User: The target is a Kazal type 4 serine peptidase inhibitor from ray-finned fish, and the binder is an antibody Fv.

Target sequence: MSTGVLLFGLLLLLTSGAEGSYGSTRTPVCAELAEILACPMNLAPVCGSDGNTYANECLLCVERLRTKSEILITRDGGC

Starting design: VH: QVQLQQSDAELVKPGASVKISCKASGYTFTSSSMHWAKQKPEQGLEWIGYIDPANGETKYNEKFKGKATLTADKSSSTAYMQLNSLTSEDSAVYFCKRLRGSHWGQGTTLTVSS VL: DIQMTQSPASLSVSVGETVTITCRASENVHYVLAWYQQKQGKSPQLLVYAADVLKDGVPSRFSGSGSGTQYSLKINSLQSEDFGSYYCQHTLDYPFTFGGGTRLEIK

Structure prediction before any mutation:
Amino acid sequence: MSTGVLLFGLLLLLTSGAEGSYGSTRTPVCAELAEILACPMNLAPVCGSDGNTYANECLLCVERLRTKSEILITRDGGC
Amino acid sequence: QVQLQQSDAELVKPGASVKISCKASGYTFTSSSMHWAKQKPEQGLEWIGYIDPANGETKYNEKFKGKATLTADKSSSTAYMQLNSLTSEDSAVYFCKRLRGSHWGQGTTLTVSS
Amino acid sequence: DIQMTQSPASLSVSVGETVTITCRASENVHYVLAWYQQKQGKSPQLLVYAADVLKDGVPSRFSGSGSGTQYSLKINSLQSEDFGSYYCQHTLDYPFTFGGGTRLEIK
């Protein structure tokens, strides 16, 4: 089992055809972040439920870890 | 308990090659990439690169391309780093490090001396 | 490559004092930064990850802080076992560069 992609989980909610922000709200997959201590820099922005744009899901996960908040992804792409 | 056991210290002549081993136990070897770092006396740490033992994928710090070659043997749960064309600048302590959980091997001292 | 500039390079202090070590990144590392302690002749050990999250089992006198390009490790009320070297490292993008280190010595 490869660990190089620990940030993609089997719990991706693959809702084909989802539209708008309320149709794409999802829980980020963050379970392994504290154990891998790395966040590869790829530009795939997400909009957090806190109103902040994150450069990728991993950086949103870092914020969840640091603040112990339950930030969700309200849509793919920036806010 | 995660443990990374590295091979013994090496004393070698310039121009030789050496292969340092890092045997993993206490976890599924393929579940985390293995990273390597160099530390010269009285100097800081330098990141060399990693190998993903699941698929053999490697990434190297540009400074170490051509100097270091990283491999992994799934059957023995052992990662290896080969260093080629040794010079005195290669004298250092070398560490393996499991990325997940940030566990370090005990270090392998390499001394390159004529 | 993201360069990590760590200061001071060395520090001579007494047990009971408070120490702050700083690390500046050449680019924003987005809190993806760790602090390590290395005692003489030993491997580095993780103290703090994600800039300010303390690893389980690390004494609470250690704390991390910072954002963007500026990060710090603070050690309150130094104990004799805290002397050694300290390193920051970012793990945002390859290569995963380290700061130059801080040698913490007993006065």
């Amino acid at each position: 089992m490869s660990t190089g992609v620990l940030l993609f989980g089997l719990l991706l909610l693959l809702t084909s055809g989802a539209e708008g922000s309320y149709g794409s709200t999802r829980t980020p997959v963050c379970a392994e972040l504290a154990e891998i201590l790395a966040c590869p820099m790829n530009l795939a922005p997400v909009c957090g439920s806190d109103g902040n744009t994150y450069a990728n899901e991993c950086l949103l996960c870092v914020e969840r870890l640091r603040t112990k908040s339950e930030i969700l992804i309200t849509r793919d792409g920036g806010c | 308990q995660v443990q990374l056991q590295q091979s013994d210290a090496e004393l070698v002549k310039p121009g030789a090659s050496v292969k340092i081993s890092c045997k993993a136990s206490g976890y599924t070897f393929t579940s985390s990439s293995m990273h390597w770092a160099k530390q010269k006396p009285e100097q800081g740490l330098e990141w060399i690169g990693y190998i993903d033992p699941a698929n053999g994928e490697t990434k190297y710090n540009e400074k170490f391309k051509g100097k270091a070659t990283l491999t992994a043997d799934k059957s023995s749960s052992t990662a290896y780093m080969q260093l080629n064309s040794l010079t005195s600048e290669d004298s250092a302590v070398y560490f393996c490090k499991r990325l997940r959980g940030s566990h370090w091997g005990q270090g392998t001292t390499l001394t390159v001396s004529s | 490559d993201i360069q990590m500039t760590q200061s001071p390079a060395s520090l001579s202090v007494s047990v009971g004092e408070t120490v702050t070590i700083t690390c500046r990144a050449s680019e924003n590392v987005h809190y993806v930064l760790a602090w390590y302690q290395q005692k003489q002749g030993k491997s580095p050990q993780l103290l703090v990850y994600a800039a300010d999250v303390l690893k389980d089992g690390v004494p609470s006198r250690f704390s991390g802080s910072g954002s963007g390009t500026q990060y710090s490790l603070k050690i309150n009320s130094l104990q004799s076992e805290d002397f050694g070297s300290y390193y920051c490292q970012h793990t945002l993008d390859y290569p995963f560069t380290f700061g130059g280190g801080t040698r913490l010595e007993i006065k």

How does this design sit on the target?

Model: Every structure and outcome here comes from computational prediction, not measurement. Numbering is sequential along each chain.

The light chain covers most of the site. Light-chain Val32, Thr91, Leu92, Asp93 and Phe96 gather around the target loop from Leu37 to Met41, while light-chain framework residues Leu46 and Tyr49 meet target Leu37. The light-chain CDR1 and CDR2 loops face a target helix bearing Leu59, Val62, Leu65 and Arg66. Heavy-chain CDR3 reaches another helix, where its Arg100 forms salt bridges with target Glu32 and Glu35.

User: What does heavy-chain G101F with light-chain D52K do?

Model: Heavy-chain Gly101 shares a backbone hydrogen bond with target Glu35, and light-chain Asp52 forms a salt bridge with target Arg66. The pair ranks far worse than the start, and no reliable pose emerges. Lysine plausibly repels the arginine, though the bulky phenylalanine may contribute too.

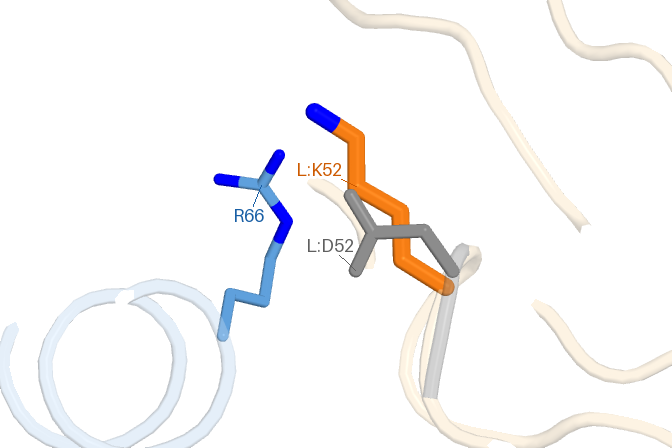
Light-chain D52K near target Arg66, overlaid on the earlier pose, with the old side chain gray, the new one orange and the target blue. These views use one predicted model apiece and draw its polar contacts as dashes; the text counts only contacts that most of the models share.

User: And heavy-chain G101K alone?

Model: The glycine offers just its backbone bond to target Glu35. This change is predicted to be harmless but no gain, so the start remains the running best. Lysine keeps the bond and rests against that glutamate without forming a salt bridge, suggesting that its side chain adds little.

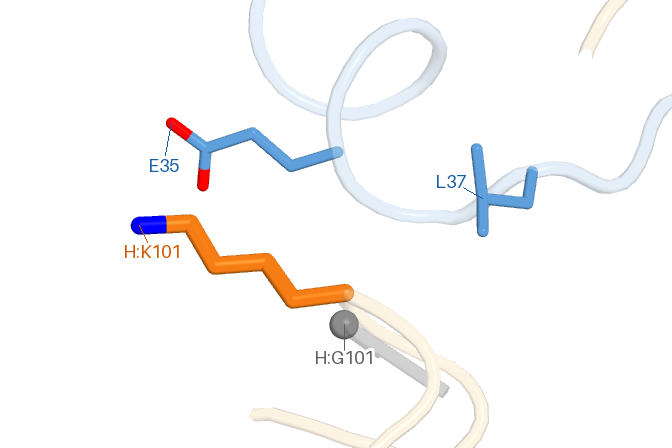
Heavy-chain G101K with target Glu35 and Leu37.

User: How about light-chain Y31Q?

Model: Light-chain Tyr31 lies against target Arg66. Glutamine ranks lower than the running best, and the complex cannot be placed with confidence. An aromatic ring offers arginine a broad surface, which a flexible amide probably cannot replace.

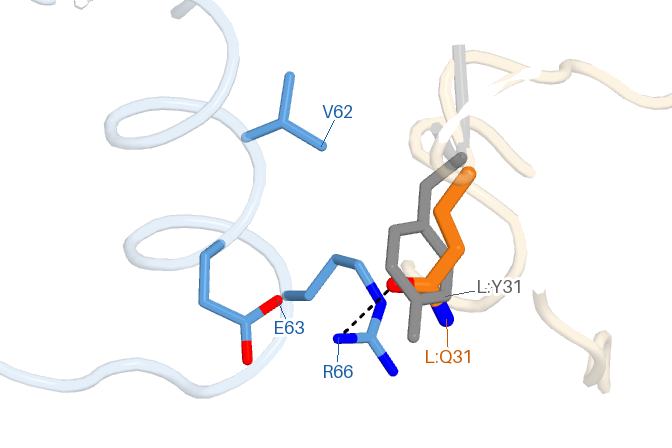
Light-chain Y31Q with target Val62, Glu63 and Arg66.

User: The next step pairs heavy-chain G101E with light-chain T91V. What happens?

Model: The glycine bonds to the backbone of target Glu35. Light-chain Thr91 hydrogen-bonds to the backbone of target Leu37, touches Ala38 and pairs backbones with Cys39. The variant is inferior by the score.

Valine touches target Leu37 and Ala38 and keeps the Cys39 bond, but has no hydroxyl for the Leu37 bond. The new glutamate's backbone bonds to target Ala34 instead, and heavy-chain Leu99 leaves target Ile36. Either the missing hydroxyl or an acid beside an acidic helix could be responsible.

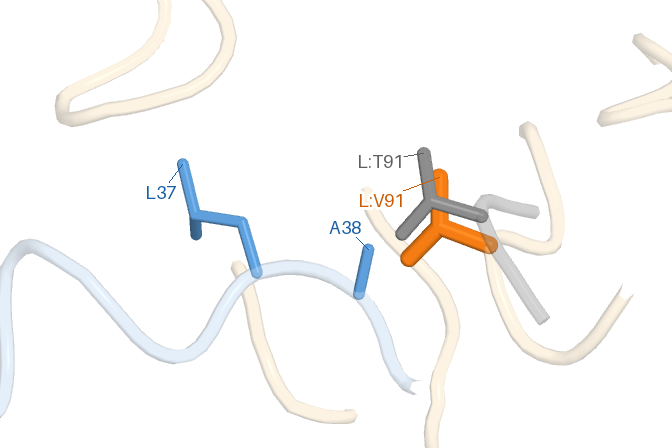
Light-chain T91V with target Leu37 and Ala38.

User: What about light-chain Y49K and F96W together?

Model: Light-chain Tyr49 touches target Leu37 and Leu65, and light-chain Phe96 touches target Ala38. The combination ranks higher and becomes the running best. Lysine stays against target Leu37 and hydrogen-bonds to the Ala34 backbone, while tryptophan still covers Ala38.

Heavy-chain Leu99 loses target Ala38, and light-chain Leu92 loses its backbone bond to target Met41. The new bond or the larger ring may outweigh those losses, but neither change is tested alone.

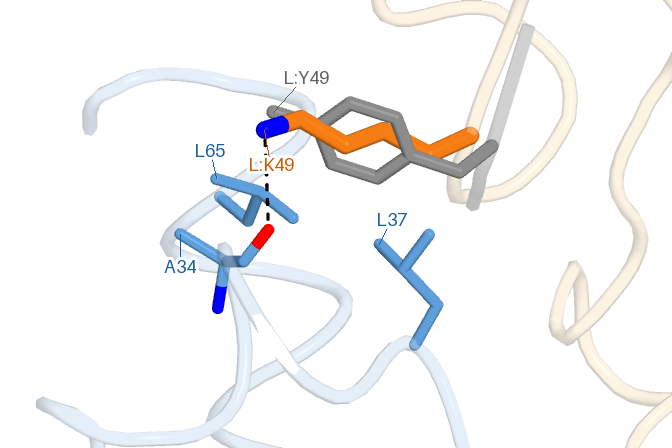
Light-chain Y49K with target Ala34, Leu37 and Leu65.

User: On that design, what do light-chain A50I and D52E do?

Model: The alanine only grazes target Val62, Leu65 and Arg66, and the aspartate pairs with Arg66. These changes are expected to hurt. Isoleucine presses on target Val62 and glutamate keeps the salt bridge, but light-chain Val53 loses target Leu65. Two larger side chains may fit this helix less comfortably, even with the charge preserved.

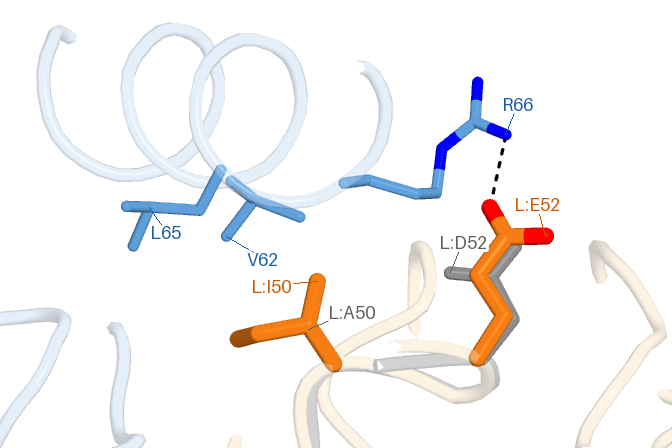
Light-chain A50I and D52E with target Val62, Leu65 and Arg66.

User: And heavy-chain G101N with light-chain A50T?

Model: The glycine has its backbone bond to target Glu35, and the alanine again just brushes the target helix. This pair is superior by the score, so both changes join the running best.

Asparagine keeps the bond, and threonine settles against target Val62, Leu65 and Arg66. Light-chain Asp93 gains a backbone bond to target Cys39, while light-chain Lys49 loses its bond to target Ala34 and light-chain Val53 loses target Leu65. Threonine may be a good size for the gap, though the asparagine could share the credit.

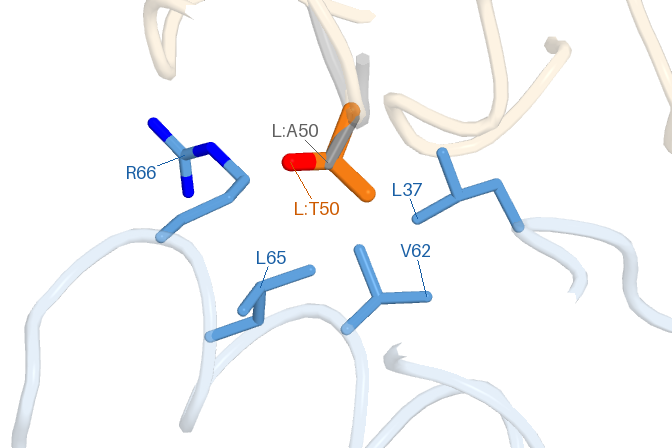
Light-chain A50T with target Leu37, Val62, Leu65 and Arg66.

User: What follows from heavy-chain R100Y with light-chain V32I?

Model: Heavy-chain Arg100 bridges target Glu32 and Glu35 and touches Ile36, while light-chain Val32 sits against target Ala38 and Cys39. The variant ranks far lower than the running best and has no dependable pose. Removing the positive charge is a likely cost, and isoleucine may also crowd the target loop.

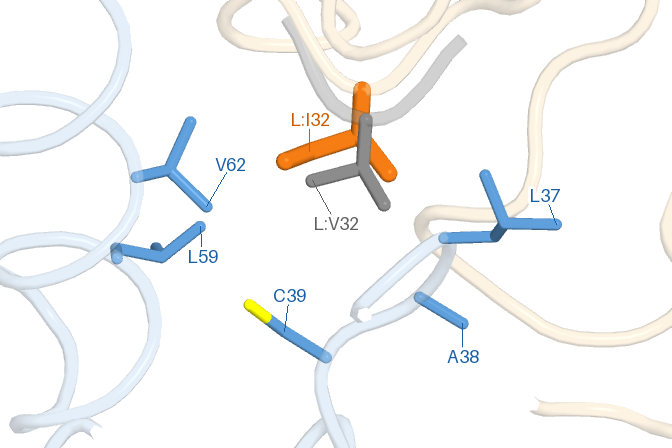
Light-chain V32I with target Leu37, Ala38, Cys39, Leu59 and Val62.

User: What about light-chain V32Q by itself?

Model: The valine gives target Ala38 and Cys39 a compact, nonpolar neighbor. Replacing it is predicted to be very harmful, and the binding arrangement becomes uncertain. Glutamine is probably too long or too polar for this spot.

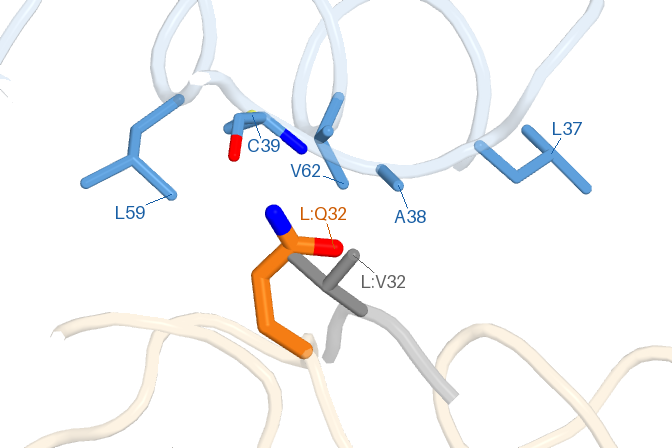
Light-chain V32Q with target Leu37, Ala38, Cys39, Leu59 and Val62.

User: How do light-chain D52G and T91N fare?

Model: The aspartate pairs with target Arg66, and the threonine holds target Leu37, Ala38 and Cys39. This step ranks much worse. Glycine makes no lasting contact, and asparagine keeps target Ala38 and Cys39 but misses the Leu37 bond. Light-chain Thr50 also loses target Arg66, and light-chain Asp93 its bond to target Cys39. Loosening both helix and loop contacts likely explains the drop.

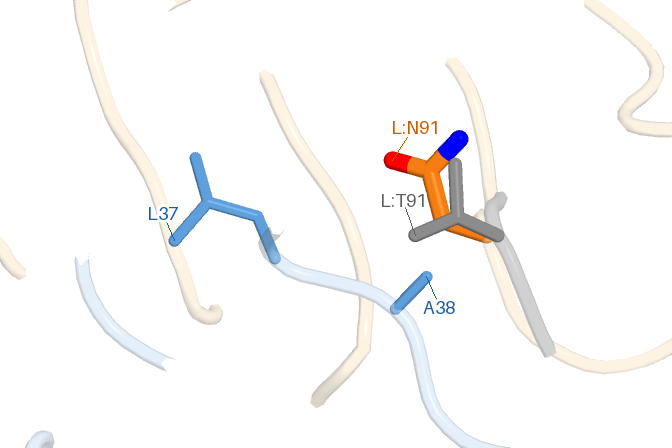
Light-chain T91N with target Leu37 and Ala38.

User: And light-chain H30D with D52Q?

Model: Light-chain His30 rests on target Met41 and Leu59, and light-chain Asp52 has its salt bridge. By the score, the result is far inferior.

The new aspartate only skims target Leu59 and Val62, while glutamine hydrogen-bonds to target Arg66 and its backbone. Light-chain Leu46 picks up target Leu37, but light-chain Thr50 loses target Arg66. A charge may suit the nonpolar patch poorly, and neutral hydrogen bonds may not replace an ion pair.

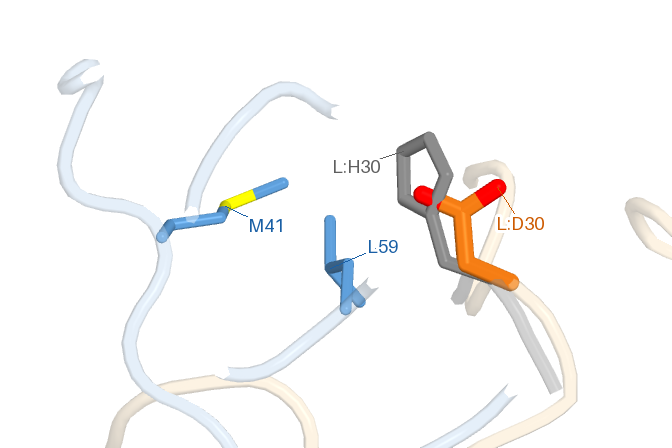
Light-chain H30D with target Met41 and Leu59.

User: What does heavy-chain N101L with light-chain T91D do?

Model: The asparagine bonds to the backbone of target Glu35, and the threonine to those of target Leu37 and Cys39. The pair is expected to hurt badly, and it yields no trustworthy pose. Burying an aspartate against the loop backbone could be costly, but the leucine's effect cannot be separated.

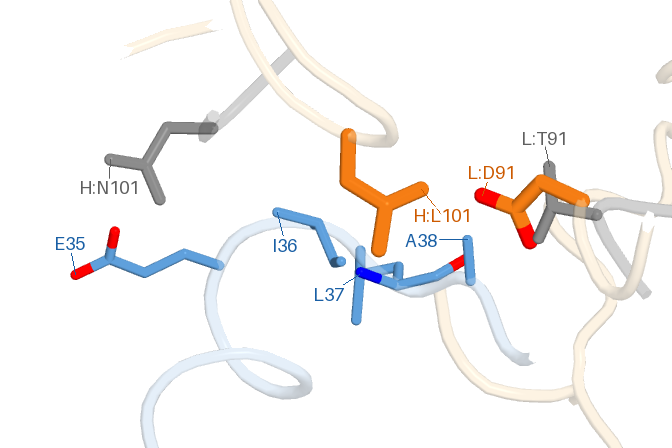
Light-chain T91D and heavy-chain N101L overlaid on the earlier pose, with target Glu35, Ile36, Leu37 and Ala38.

User: How about heavy-chain R100K with light-chain K49Y?

Model: The arginine spans target Glu32 and Glu35 and touches Ile36, while light-chain Lys49 touches target Leu37. This variant ranks far lower. The new lysine reaches only target Glu35, the restored tyrosine meets target Leu37 and Leu65, and light-chain Asp93 loses its bond to target Cys39. Arginine's broad charged tip seems better able to span both acids, though undoing part of an earlier gain may matter too.

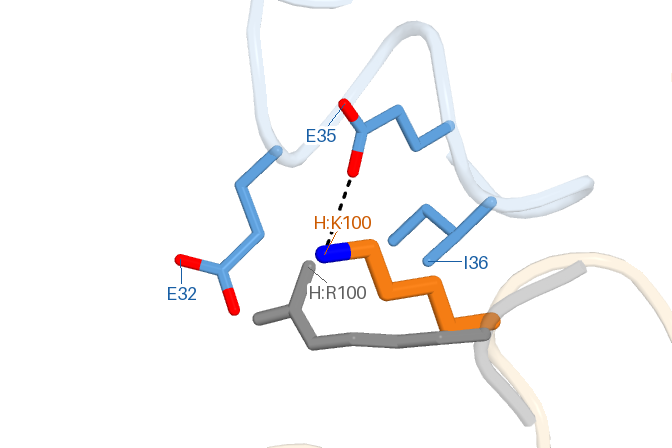
Heavy-chain R100K with target Glu32, Glu35 and Ile36.

User: What happens with light-chain D93H?

Model: Light-chain Asp93 pairs backbones with target Cys39, touches Pro40 and Met41, and hydrogen-bonds to the Met41 backbone. Histidine is predicted to be very harmful. It keeps only the packing against target Met41. Light-chain Thr50 loses target Arg66, while heavy-chain Asn101 gains packing against target Glu35. The ring may push the binder's loop out of backbone-bonding range.

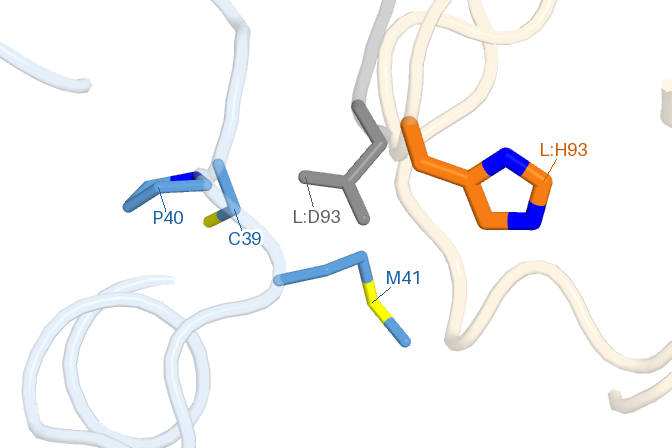
Light-chain D93H with target Cys39, Pro40 and Met41.

User: And heavy-chain L99Y with light-chain T91I?

Model: The leucine leans on target Ile36, and the threonine grips the target loop from Leu37 to Cys39. The outcome is far inferior by the score, with no convincing pose. Both changes add bulk and isoleucine lacks threonine's hydroxyl, so crowding or a lost hydrogen bond could be the cause.

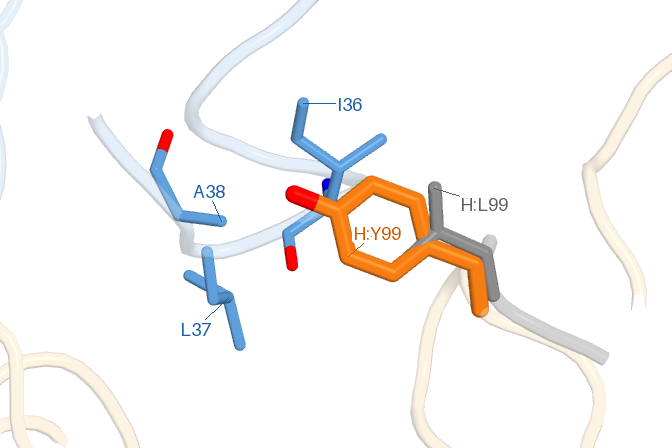
Heavy-chain L99Y overlaid on the earlier pose, with target Ile36, Leu37 and Ala38.

User: What happens with light-chain D93G?

Model: The aspartate contacts target Cys39, Pro40 and Met41. Glycine ranks better and is carried into the running best. It retains only the backbone bond to target Cys39, so the contacts alone do not explain the gain. Perhaps a small, flexible residue makes that bond with less strain, which would also fit the histidine result.

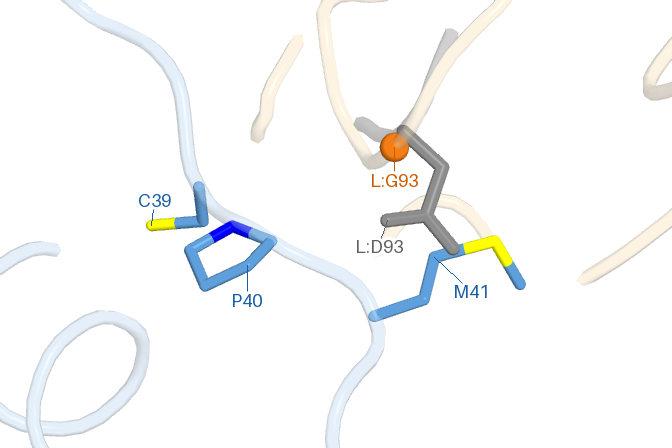
Light-chain D93G with target Cys39, Pro40 and Met41.

User: How about light-chain L92M?

Model: Light-chain Leu92 lies against target Cys39 and Met41. Methionine ranks about level, so the running best keeps leucine. The new side chain holds both contacts and also reaches target Leu59, but its greater flexibility may offset that addition.

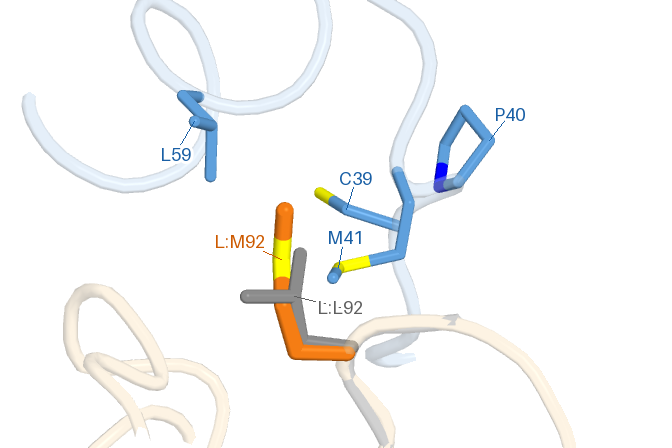
Light-chain L92M with target Cys39, Pro40, Met41 and Leu59.

User: Which design is best overall?

Model: It carries heavy-chain G101N and light-chain Y49K, A50T, D93G and F96W. It ranks far better than the start, and its interface is predicted with confidence.

Final design: VH: QVQLQQSDAELVKPGASVKISCKASGYTFTSSSMHWAKQKPEQGLEWIGYIDPANGETKYNEKFKGKATLTADKSSSTAYMQLNSLTSEDSAVYFCKRLRNSHWGQGTTLTVSS VL: DIQMTQSPASLSVSVGETVTITCRASENVHYVLAWYQQKQGKSPQLLVKTADVLKDGVPSRFSGSGSGTQYSLKINSLQSEDFGSYYCQHTLGYPWTFGGGTRLEIK

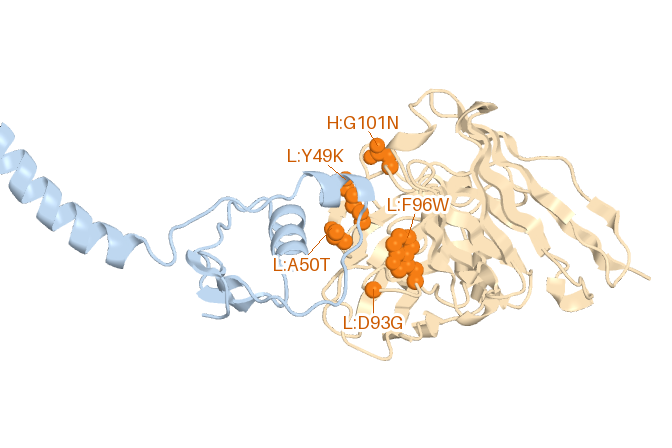
The whole final complex, with the target pale blue, the binder pale orange and side chains that differ from the start as orange spheres.

User: What does this target want from a binder?

Model: The predictions favor a close fit along the target loop from Leu37 to Met41. Light-chain Thr91 supplies a small hydroxyl side chain and, like light-chain Gly93, a backbone bond to target Cys39. Compact light-chain Val32, aromatic light-chain Trp96 and leucine or methionine at light-chain 92 provide nonpolar packing.

On either side, they favor complementary charges: heavy-chain Arg100 for target Glu32 and Glu35, and light-chain Asp52 for target Arg66. Light-chain His30, aromatic Tyr31 and modestly sized Thr50 line the Arg66 helix, light-chain Lys49 meets target Leu37, and heavy-chain Leu99 covers target Ile36. Heavy-chain 101 works mainly through its backbone and accommodates glycine, lysine or asparagine.

The clearest things to avoid are glutamine at light-chain 31 or 32 and histidine at light-chain 93. Every variant replacing heavy-chain Arg100, light-chain Asp52 or light-chain Thr91 also ranks lower, although each carries a second change. Extra contacts alone do not assure stronger predicted binding.